Biochemist: The target is Redox-active disulfide protein 2: MEIKVLGPGCANCEKMAEMAKKAVKELGIEAKIEKVSDIQEIMKYTMSTPGLVVNGRLKHSGKPLPSPEKVKELIKSEM

The starting minibinder is: SEEESAEAARRYRNDPEGMLGYLEMRVRRLERADDDDDDDDDDEAEDVLFFLRGIKRDYRDRMSPAQQRRADRLIDRIEEIIRRRR

Predicted complex (target, then binder):
């Protein structure tokens, strides 16, 4: 499983990445979590950050951030 | 909304004029949000600035001089919003 967190690396982007890391641990799955800050790459998916991409599909973008439970659900939907 | 942001990305990723229009709409929305706004507006302002600076940097050769000046003016407007809130 491949997870991308889109954004400039701000506090909200870090929070999204931590929620994704916790979710994959709780689900017991192996996933590569990558932070993406390149504008051209981000614009393949969205023009709003933070973004969450799972297996190449945009699951969330922008504020408000999803809850940790929602992040887990979004990741689980791609299992 | 995430649907708007995803649609904007699909629609405008190769169209600097459309990118600037979408970002200007977001700047105008923030300018209308008064001093009573919450922390979400601070994050929105920083997000808009991130995209404006990135577009100016990475799409410079695909933008006309007028579009470059429009981007600069939008950056000035968003930086004023950020400064006012500090």
């Amino acid at each position: 499983m491949e997870i991308k967190v889109l954004g400039p690396g701000c506090a909200n982007c870090e929070k999204m990445a931590e929620m994704a890391k916790k979710a994959v641990k709780e689900l017991g799955i192996e996933a590569k979590i990558e932070k993406v800050s390149d504008i051209q790459e981000i614009m393949k998916y969205t023009m709003s950050t933070p973004g969450l991409v799972v297996n190449g599909r945009l699951k969330h973008s922008g504020k408000p951030l999803p809850s940790p439970e929602k992040v887990k659900e979004l990741i689980k939907s791609e299992m | 909304s995430e649907e708007e942001s995803a649609e904007a990305a699909r629609r405008y990723r190769n169209d600097p004029e459309g990118m600037l229009g979408y970002l200007e709409m977001r700047v105008r929305r923030l300018e209308r949000a008064d001093d009573d706004d919450d922390d979400d507006d601070d994050d929105e302002a920083e997000d808009v600035l991130f995209f404006l600076r990135g577009i100016k940097r990475d799409y410079r050769d695909r933008m006309s001089p007028a579009q470059q000046r429009r981007a600069d003016r939008l950056i000035d407007r968003i930086e004023e919003i950020i400064r006012r809130r500090r």

Structural biologist: All structures and binding changes here are computed, not measured.

Biochemist: Should I prioritize Ala9→Pro/Arg13→Lys when choosing binders to make?

Structural biologist: No, predicted binding falls. Binder position 9 leaves target Thr46, position 13 loses its faint contacts, and binder Ser5 loses its backbone hydrogen bond to target Met47. Proline may distort the first helix.

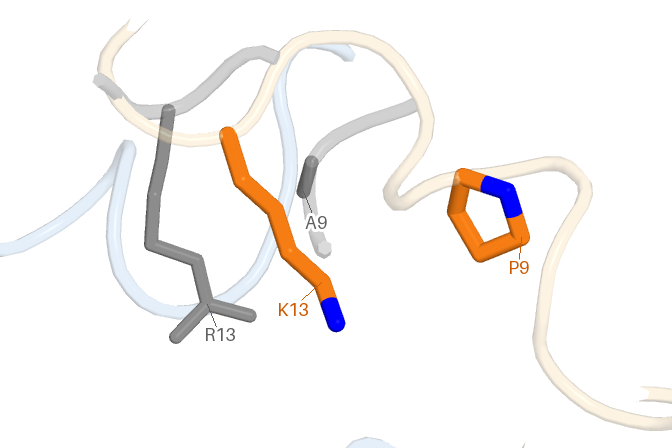
Ala9→Pro/Arg13→Lys, with the old binder overlaid on the new pose, old side chains gray and new ones orange; target residues, otherwise blue, are too distant to appear. Only one of the repeated predictions is pictured each time, with dashes for its possible hydrogen bonds; the text goes by what most predictions agree on, which may be fewer bonds.

Biochemist: How does Ala6→Ser/Asp47→Arg rank against the template, our best design so far?

Structural biologist: The template is predicted to bind more strongly. Binder Ser6 gains a hydrogen bond to target Tyr45's backbone, but the new arginine may repel target Lys63, whose salt bridge to binder Asp40 disappears.

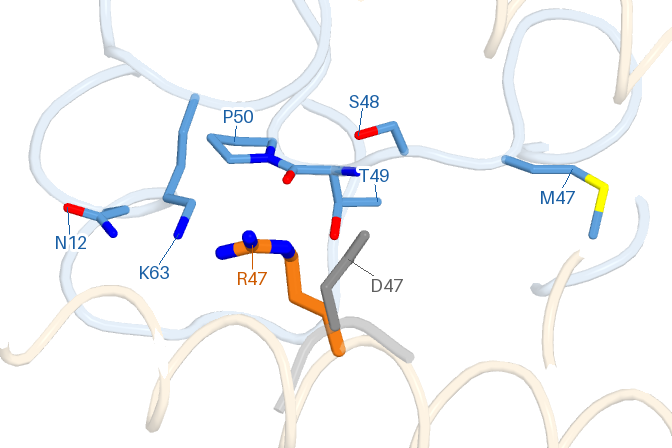
Asp47→Arg beside target Thr49 and Lys63.

Biochemist: What does Asp43→Ala do to the interaction?

Structural biologist: Nothing notable in the prediction, so the template stays. This third-helix position trades a hydrogen bond to target Asn12 and a salt bridge to target Lys63 for packing against that lysine, suggesting those polar links are dispensable.

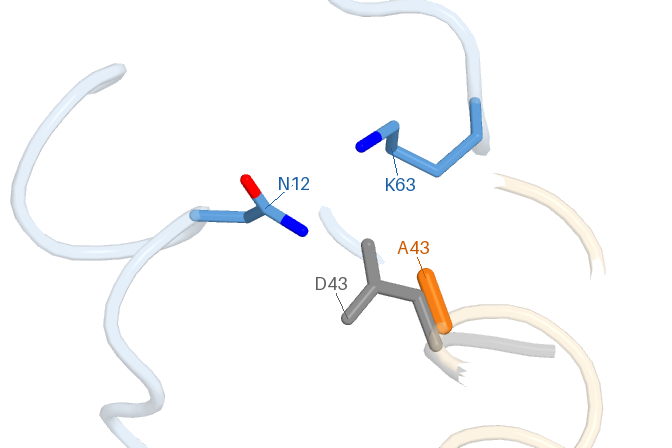
Asp43→Ala with target Asn12 and Lys63.

Biochemist: Does Val27→Ile deserve priority?

Structural biologist: Yes, predicted binding rises, and this candidate becomes the template. Neither residue steadily touches the target, so contacts don't explain it. The extra carbon might improve packing around the binder's second helix.

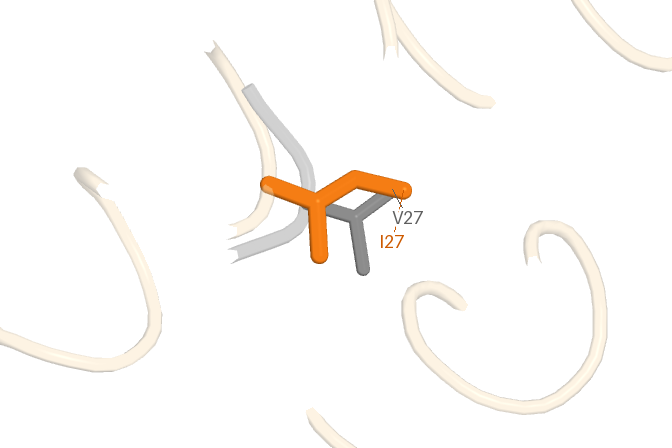
Val27→Ile, with no target residue near enough to draw.

Biochemist: Which binds more strongly, Glu2→Tyr/Arg26→His/Asp47→Asn or the template?

Structural biologist: They look equivalent in the model, so the template stands. Binder Tyr2 lies along the target's Leu58–Ser61 strand. Binder position 26 loses its hydrogen bond to target Met47's backbone while binder Asn47 gains one, possibly compensating.

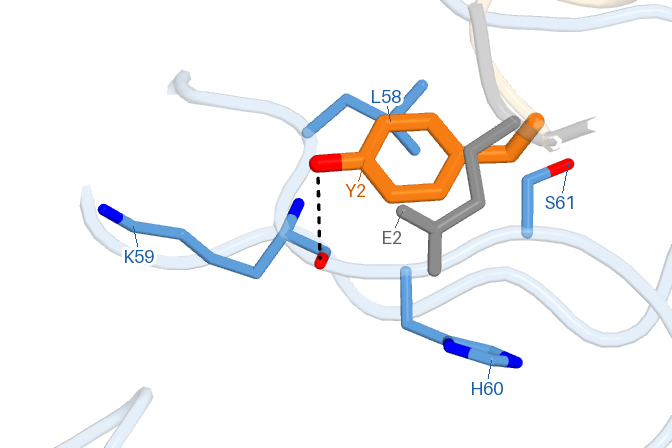
Glu2→Tyr beside target Leu58 through Ser61.

Biochemist: What is the effect of Phe51→Met?

Structural biologist: It loosens the predicted interaction. From the third helix, the ring reaches target Ile39, Ile42, Met47, Ser48 and Thr49; methionine keeps only Ile39 and Met47. A slender, flexible chain probably fills this largely hydrophobic patch less well.

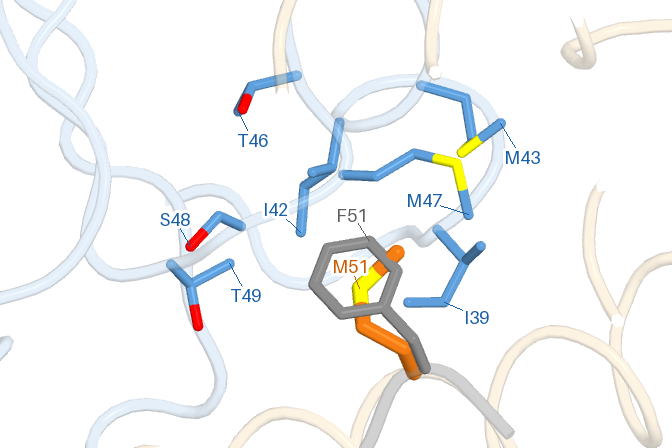
Phe51→Met among target Ile39, Ile42 and Met47.

Biochemist: Should I prioritize Tyr22→Leu/Phe50→Trp/Asp58→Ser?

Structural biologist: No, expected binding drops. Binder Leu22 only grazes target Met47, where tyrosine rested. Binder Trp50 keeps target Pro8, Ile39 and Ile42 but loses Thr49, and binder Ser58 engages target Gln40. Losing the ring at 22 may matter, though no replacement is isolated.

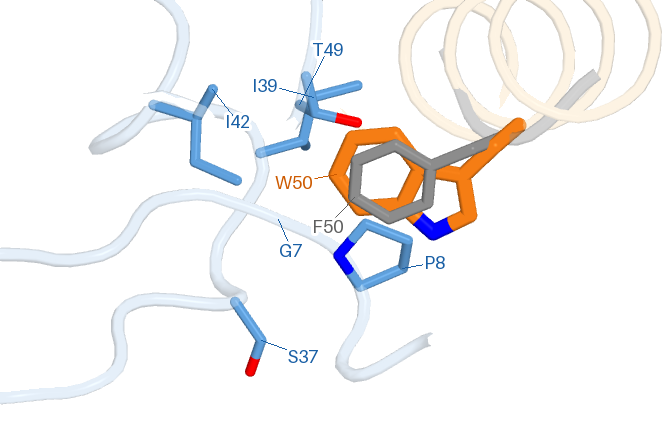
Phe50→Trp near target Pro8, Ile39 and Ile42.

Biochemist: Rank Glu2→Gln/Ala9→Tyr/Phe51→Trp against the template.

Structural biologist: The template is predicted to be far stronger. Binder Gln2 leaves target His60 and Ser61. Both new rings contact target Met43, Thr46 and Met47, but binder Ser5 and Ala8 lose their links to that methionine. Added bulk may displace the first helix.

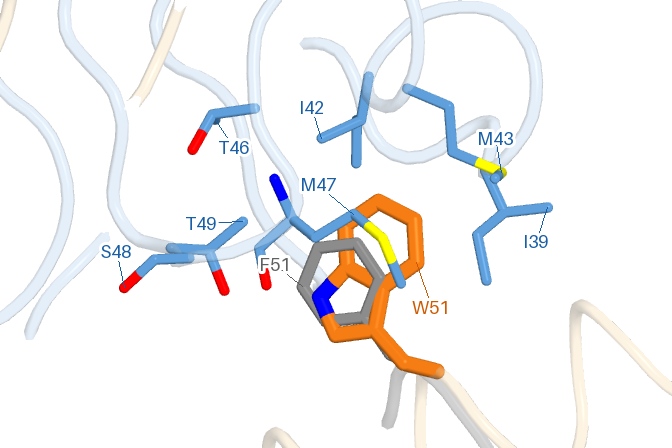
Phe51→Trp with target Met43, Thr46 and Met47.

Biochemist: What does Ala6→Arg/Asp47→Glu do?

Structural biologist: It weakens modelled binding. Binder Arg6 meets target Leu58, and the longer glutamate reaches target Lys63. However, binder Asp40 and Asp43 lose their salt bridges to that lysine, so the acids may be competing for one partner.

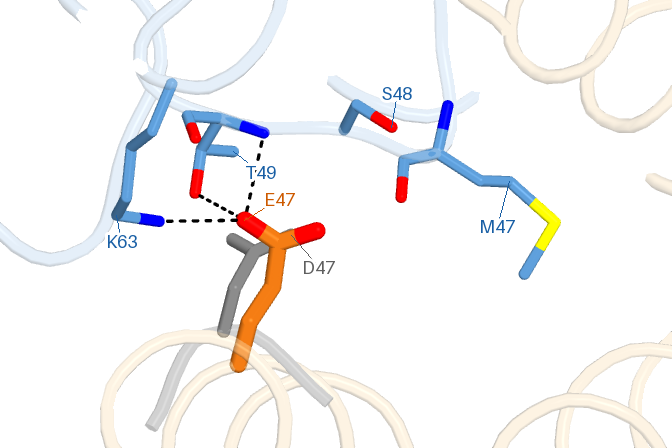
Asp47→Glu beside target Ser48, Thr49 and Lys63.

Biochemist: Is Ser5→Asn/Arg13→Asn/Arg26→Leu worth prioritizing?

Structural biologist: No, predicted binding falls sharply. Binder positions 5 and 26 both lose hydrogen bonds to target Met47's backbone, and binder Glu2 leaves the target strand; position 13 stays marginal. Leucine's side chain cannot donate a hydrogen bond, and asparagine may fit poorly at 5.

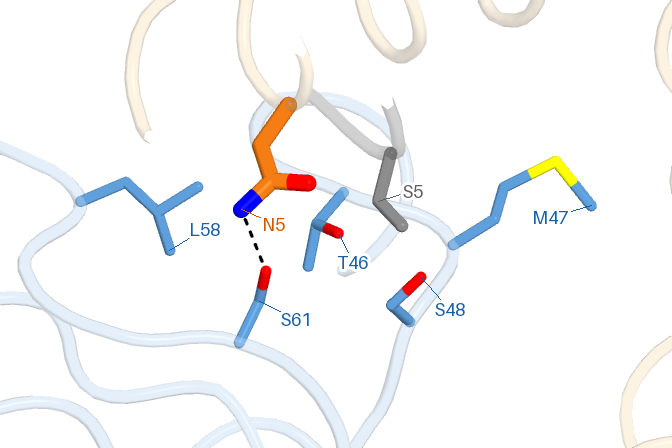
Ser5→Asn with target Thr46, Met47 and Ser48.

Biochemist: How does Glu2→His/Tyr22→Phe compare with the template?

Structural biologist: This candidate is predicted to bind more strongly and becomes the template. Binder His2 rests against target His60 without glutamate's hydrogen bond, and binder Ser5 gains one to target Ser48. Binder Phe22 still covers target Met47, suggesting the hydroxyl is unnecessary. Neither replacement can take sole credit.

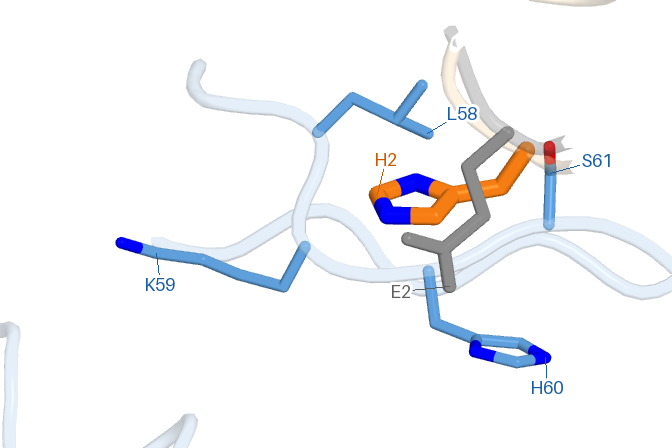
Glu2→His near target His60 and Ser61.

Biochemist: What happens with Ser5→Tyr/Ala9→Ile?

Structural biologist: The computed interaction loosens greatly. Binder Ile9 adds contact with target Met47, but position 5 loses its hydrogen bonds to target Met47 and Ser48. Larger side chains probably prevent this helix's close approach.

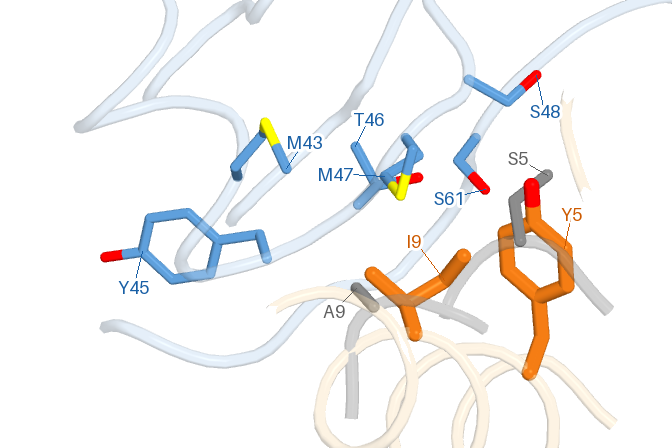
Ser5→Tyr/Ala9→Ile near target Thr46, Met47 and Ser48, with the old binder overlaid on the new pose.

Biochemist: Should Asp58→Tyr be a priority?

Structural biologist: No, predicted binding declines. The replacement removes a like charge near target Asp38 and still touches target Ile39 and Gln40. Yet binder Tyr59 loses target Gln40, and binder Phe50 loses target Thr49. Perhaps accommodating the ring costs more than relieving repulsion gains.

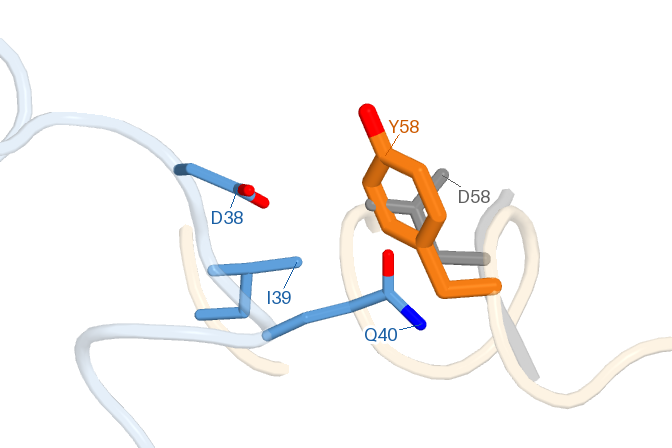
Asp58→Tyr beside target Asp38, Ile39 and Gln40.

Biochemist: Where does Asp43→Pro/Phe50→Val/Tyr59→Trp rank?

Structural biologist: Far below the template in predicted binding. The binder cannot be placed reliably, so its new contacts are unknown. Proline may disrupt the third helix, and valine may be too short for target Pro8, Ile39 and Ile42, which phenylalanine reaches.

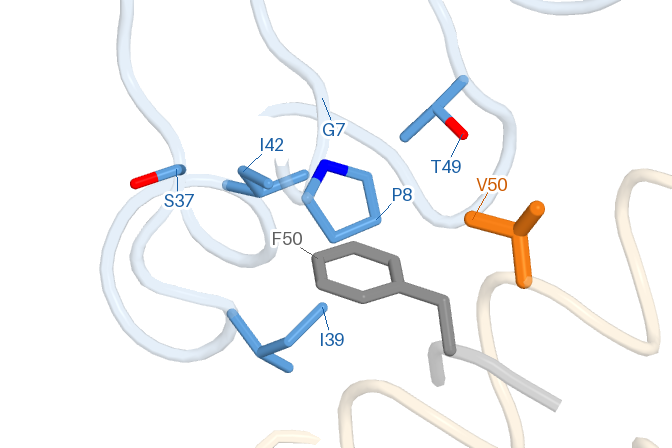
Phe50→Val with target Pro8, Ile39 and Ile42.

Biochemist: How does Ala9→Val/Phe22→Ala/Phe50→Tyr affect the interaction?

Structural biologist: It is predicted to become much looser. Binder Val9 touches target Lys44 through Thr46, and binder Tyr50 hydrogen-bonds to target Ser37's backbone. But target Met47 loses the binder's ring at 22, Ala8 contact and Ser5 backbone bond, which likely outweighs those additions.

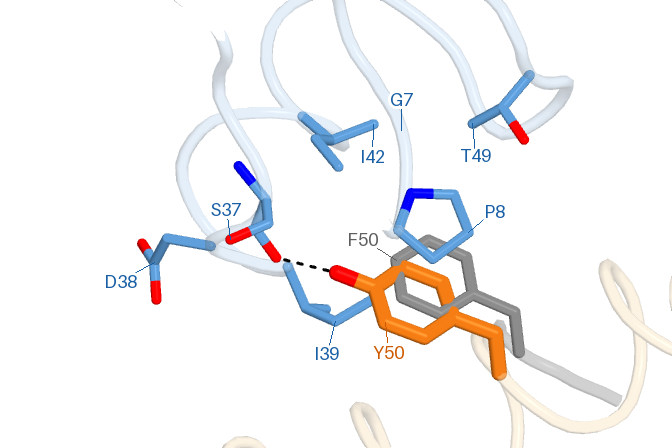
Phe50→Tyr near target Pro8, Ser37 and Ile39.

Biochemist: Would you prioritize Ser5→Pro/Asp36→Pro/Phe50→Trp?

Structural biologist: Yes, predicted binding rises, making this the template. Binder Pro5 keeps the backbone bond to target Met47, and binder Trp50 covers target Pro8, Ile39 and Ile42. Binder Pro36 has no steady target contact but might stiffen its loop; nearby, binder Asp40 gains packing against target Lys63 and Pro64. Trp50 also appears in an earlier losing candidate, so its own contribution is uncertain.

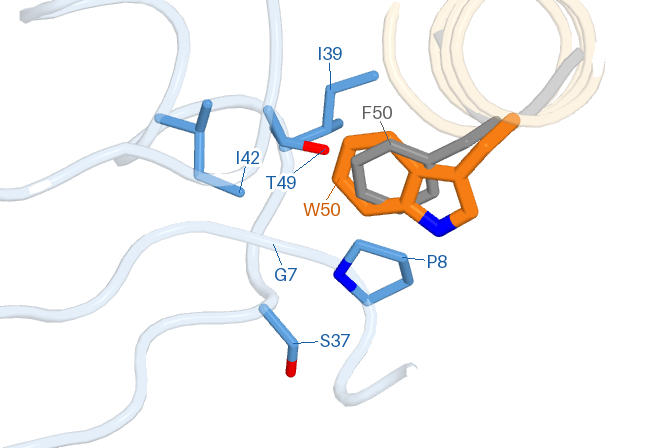
Phe50→Trp among target Pro8, Ile39 and Ile42.

Biochemist: Which is stronger, Pro5→Ser/Ala9→Ile/Arg57→Phe or the template?

Structural biologist: The template, by a wide predicted margin. Binder Ser5 bonds to target Thr46 instead of Met47, binder Ile9 spreads across target Tyr45 through Met47, and binder Phe57 finds no steady partner. Since serine keeps the backbone bond in earlier templates, I suspect bulk at 9.

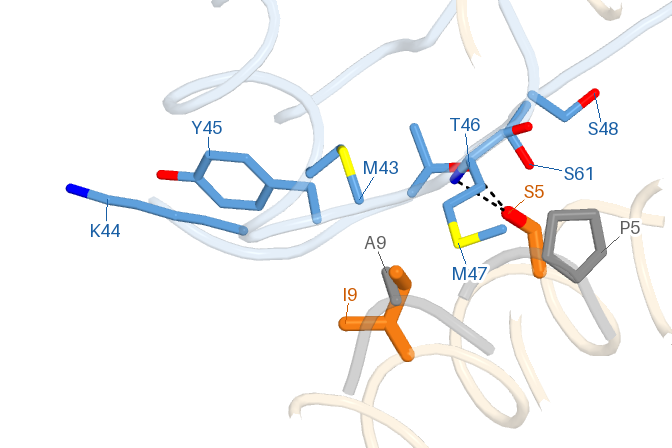
Pro5→Ser/Ala9→Ile beside target Tyr45, Thr46 and Met47.

Biochemist: What does Ala8→Gln/Phe51→Asn do?

Structural biologist: It greatly weakens predicted binding, leaving no trustworthy arrangement to read contacts from. Both original residues touch target Met47. Small, polar asparagine probably suits that hydrophobic patch poorly, though glutamine may contribute to the loss.

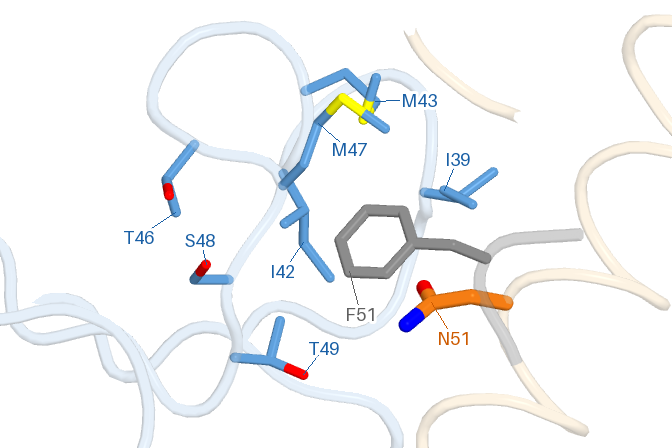
Phe51→Asn with target Ile39, Ile42 and Met47.

Biochemist: Should I prioritize His2→Gln/Phe22→Asp/Asp43→Ala?

Structural biologist: No, expected binding drops steeply. Binder Gln2 nearly leaves the target strand, binder Asp22 only brushes target Met47, and binder Pro5 detaches from target Met47 and Ser48. Binder Ala43 loses its polar links, but that replacement alone looks neutral in the starting design. This points toward the other two, particularly a charge beside methionine.

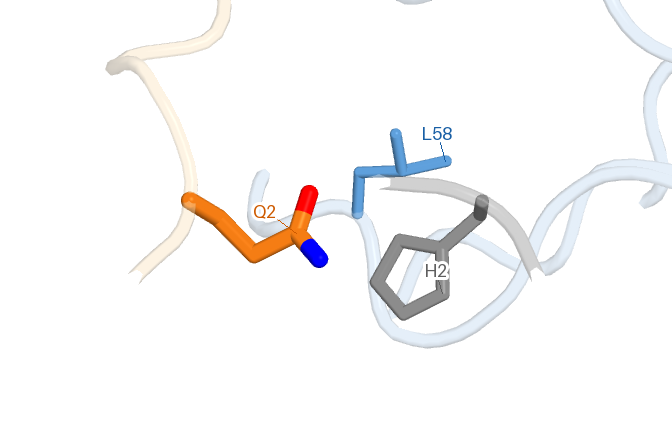
His2→Gln near target Leu58, with the old binder overlaid on the new pose.

Biochemist: Which design comes out best overall?

Structural biologist: The one carrying Glu2→His/Ser5→Pro/Tyr22→Phe/Val27→Ile/Asp36→Pro/Phe50→Trp. It is predicted to bind far better than the start, with a confidently modelled interface: SHEEPAEAARRYRNDPEGMLGFLEMRIRRLERADDPDDDDDDDEAEDVLWFLRGIKRDYRDRMSPAQQRRADRLIDRIEEIIRRRR

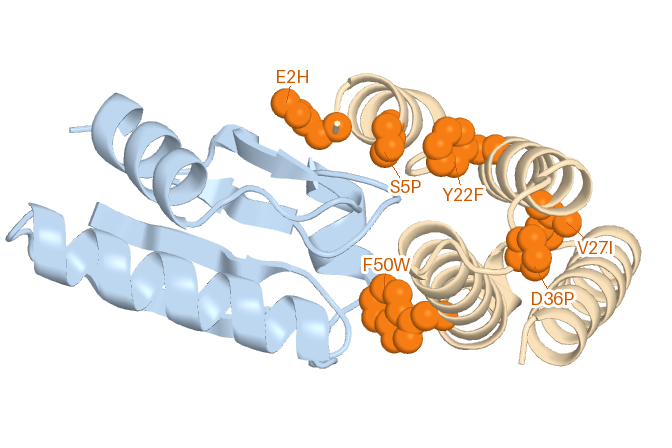
The final complex, with the target pale blue, the binder pale orange and side chains differing from the start as orange spheres.

Biochemist: What does this target want from a binder?

Structural biologist: The predictions favor a hydrophobic enclosure for target Met47, built from binder Pro5, Ala8, Met19, Phe22, Leu23 and Phe51, with binder Pro5 and Arg26 hydrogen-bonding to its backbone. On the binder, they favor compact residues at 5 and 9, phenylalanine at 22 and 51, and an aromatic ring at 50 facing target Pro8, Ile39 and Ile42.

Around that core, binder position 2 contacts the strand at target His60, binder Asp47 hydrogen-bonds to target Thr49, and binder Asp40 and Asp43 pair with target Lys63, although Asp43 appears dispensable.

The predictions disfavor methionine at binder position 51 and tyrosine at 58. Less certainly, because the replacements come in groups, they argue against bulk at 5 or 9, losing the ring at 22 or 50, glutamine at 2, longer charged residues at 47, and proline at 9 or 43.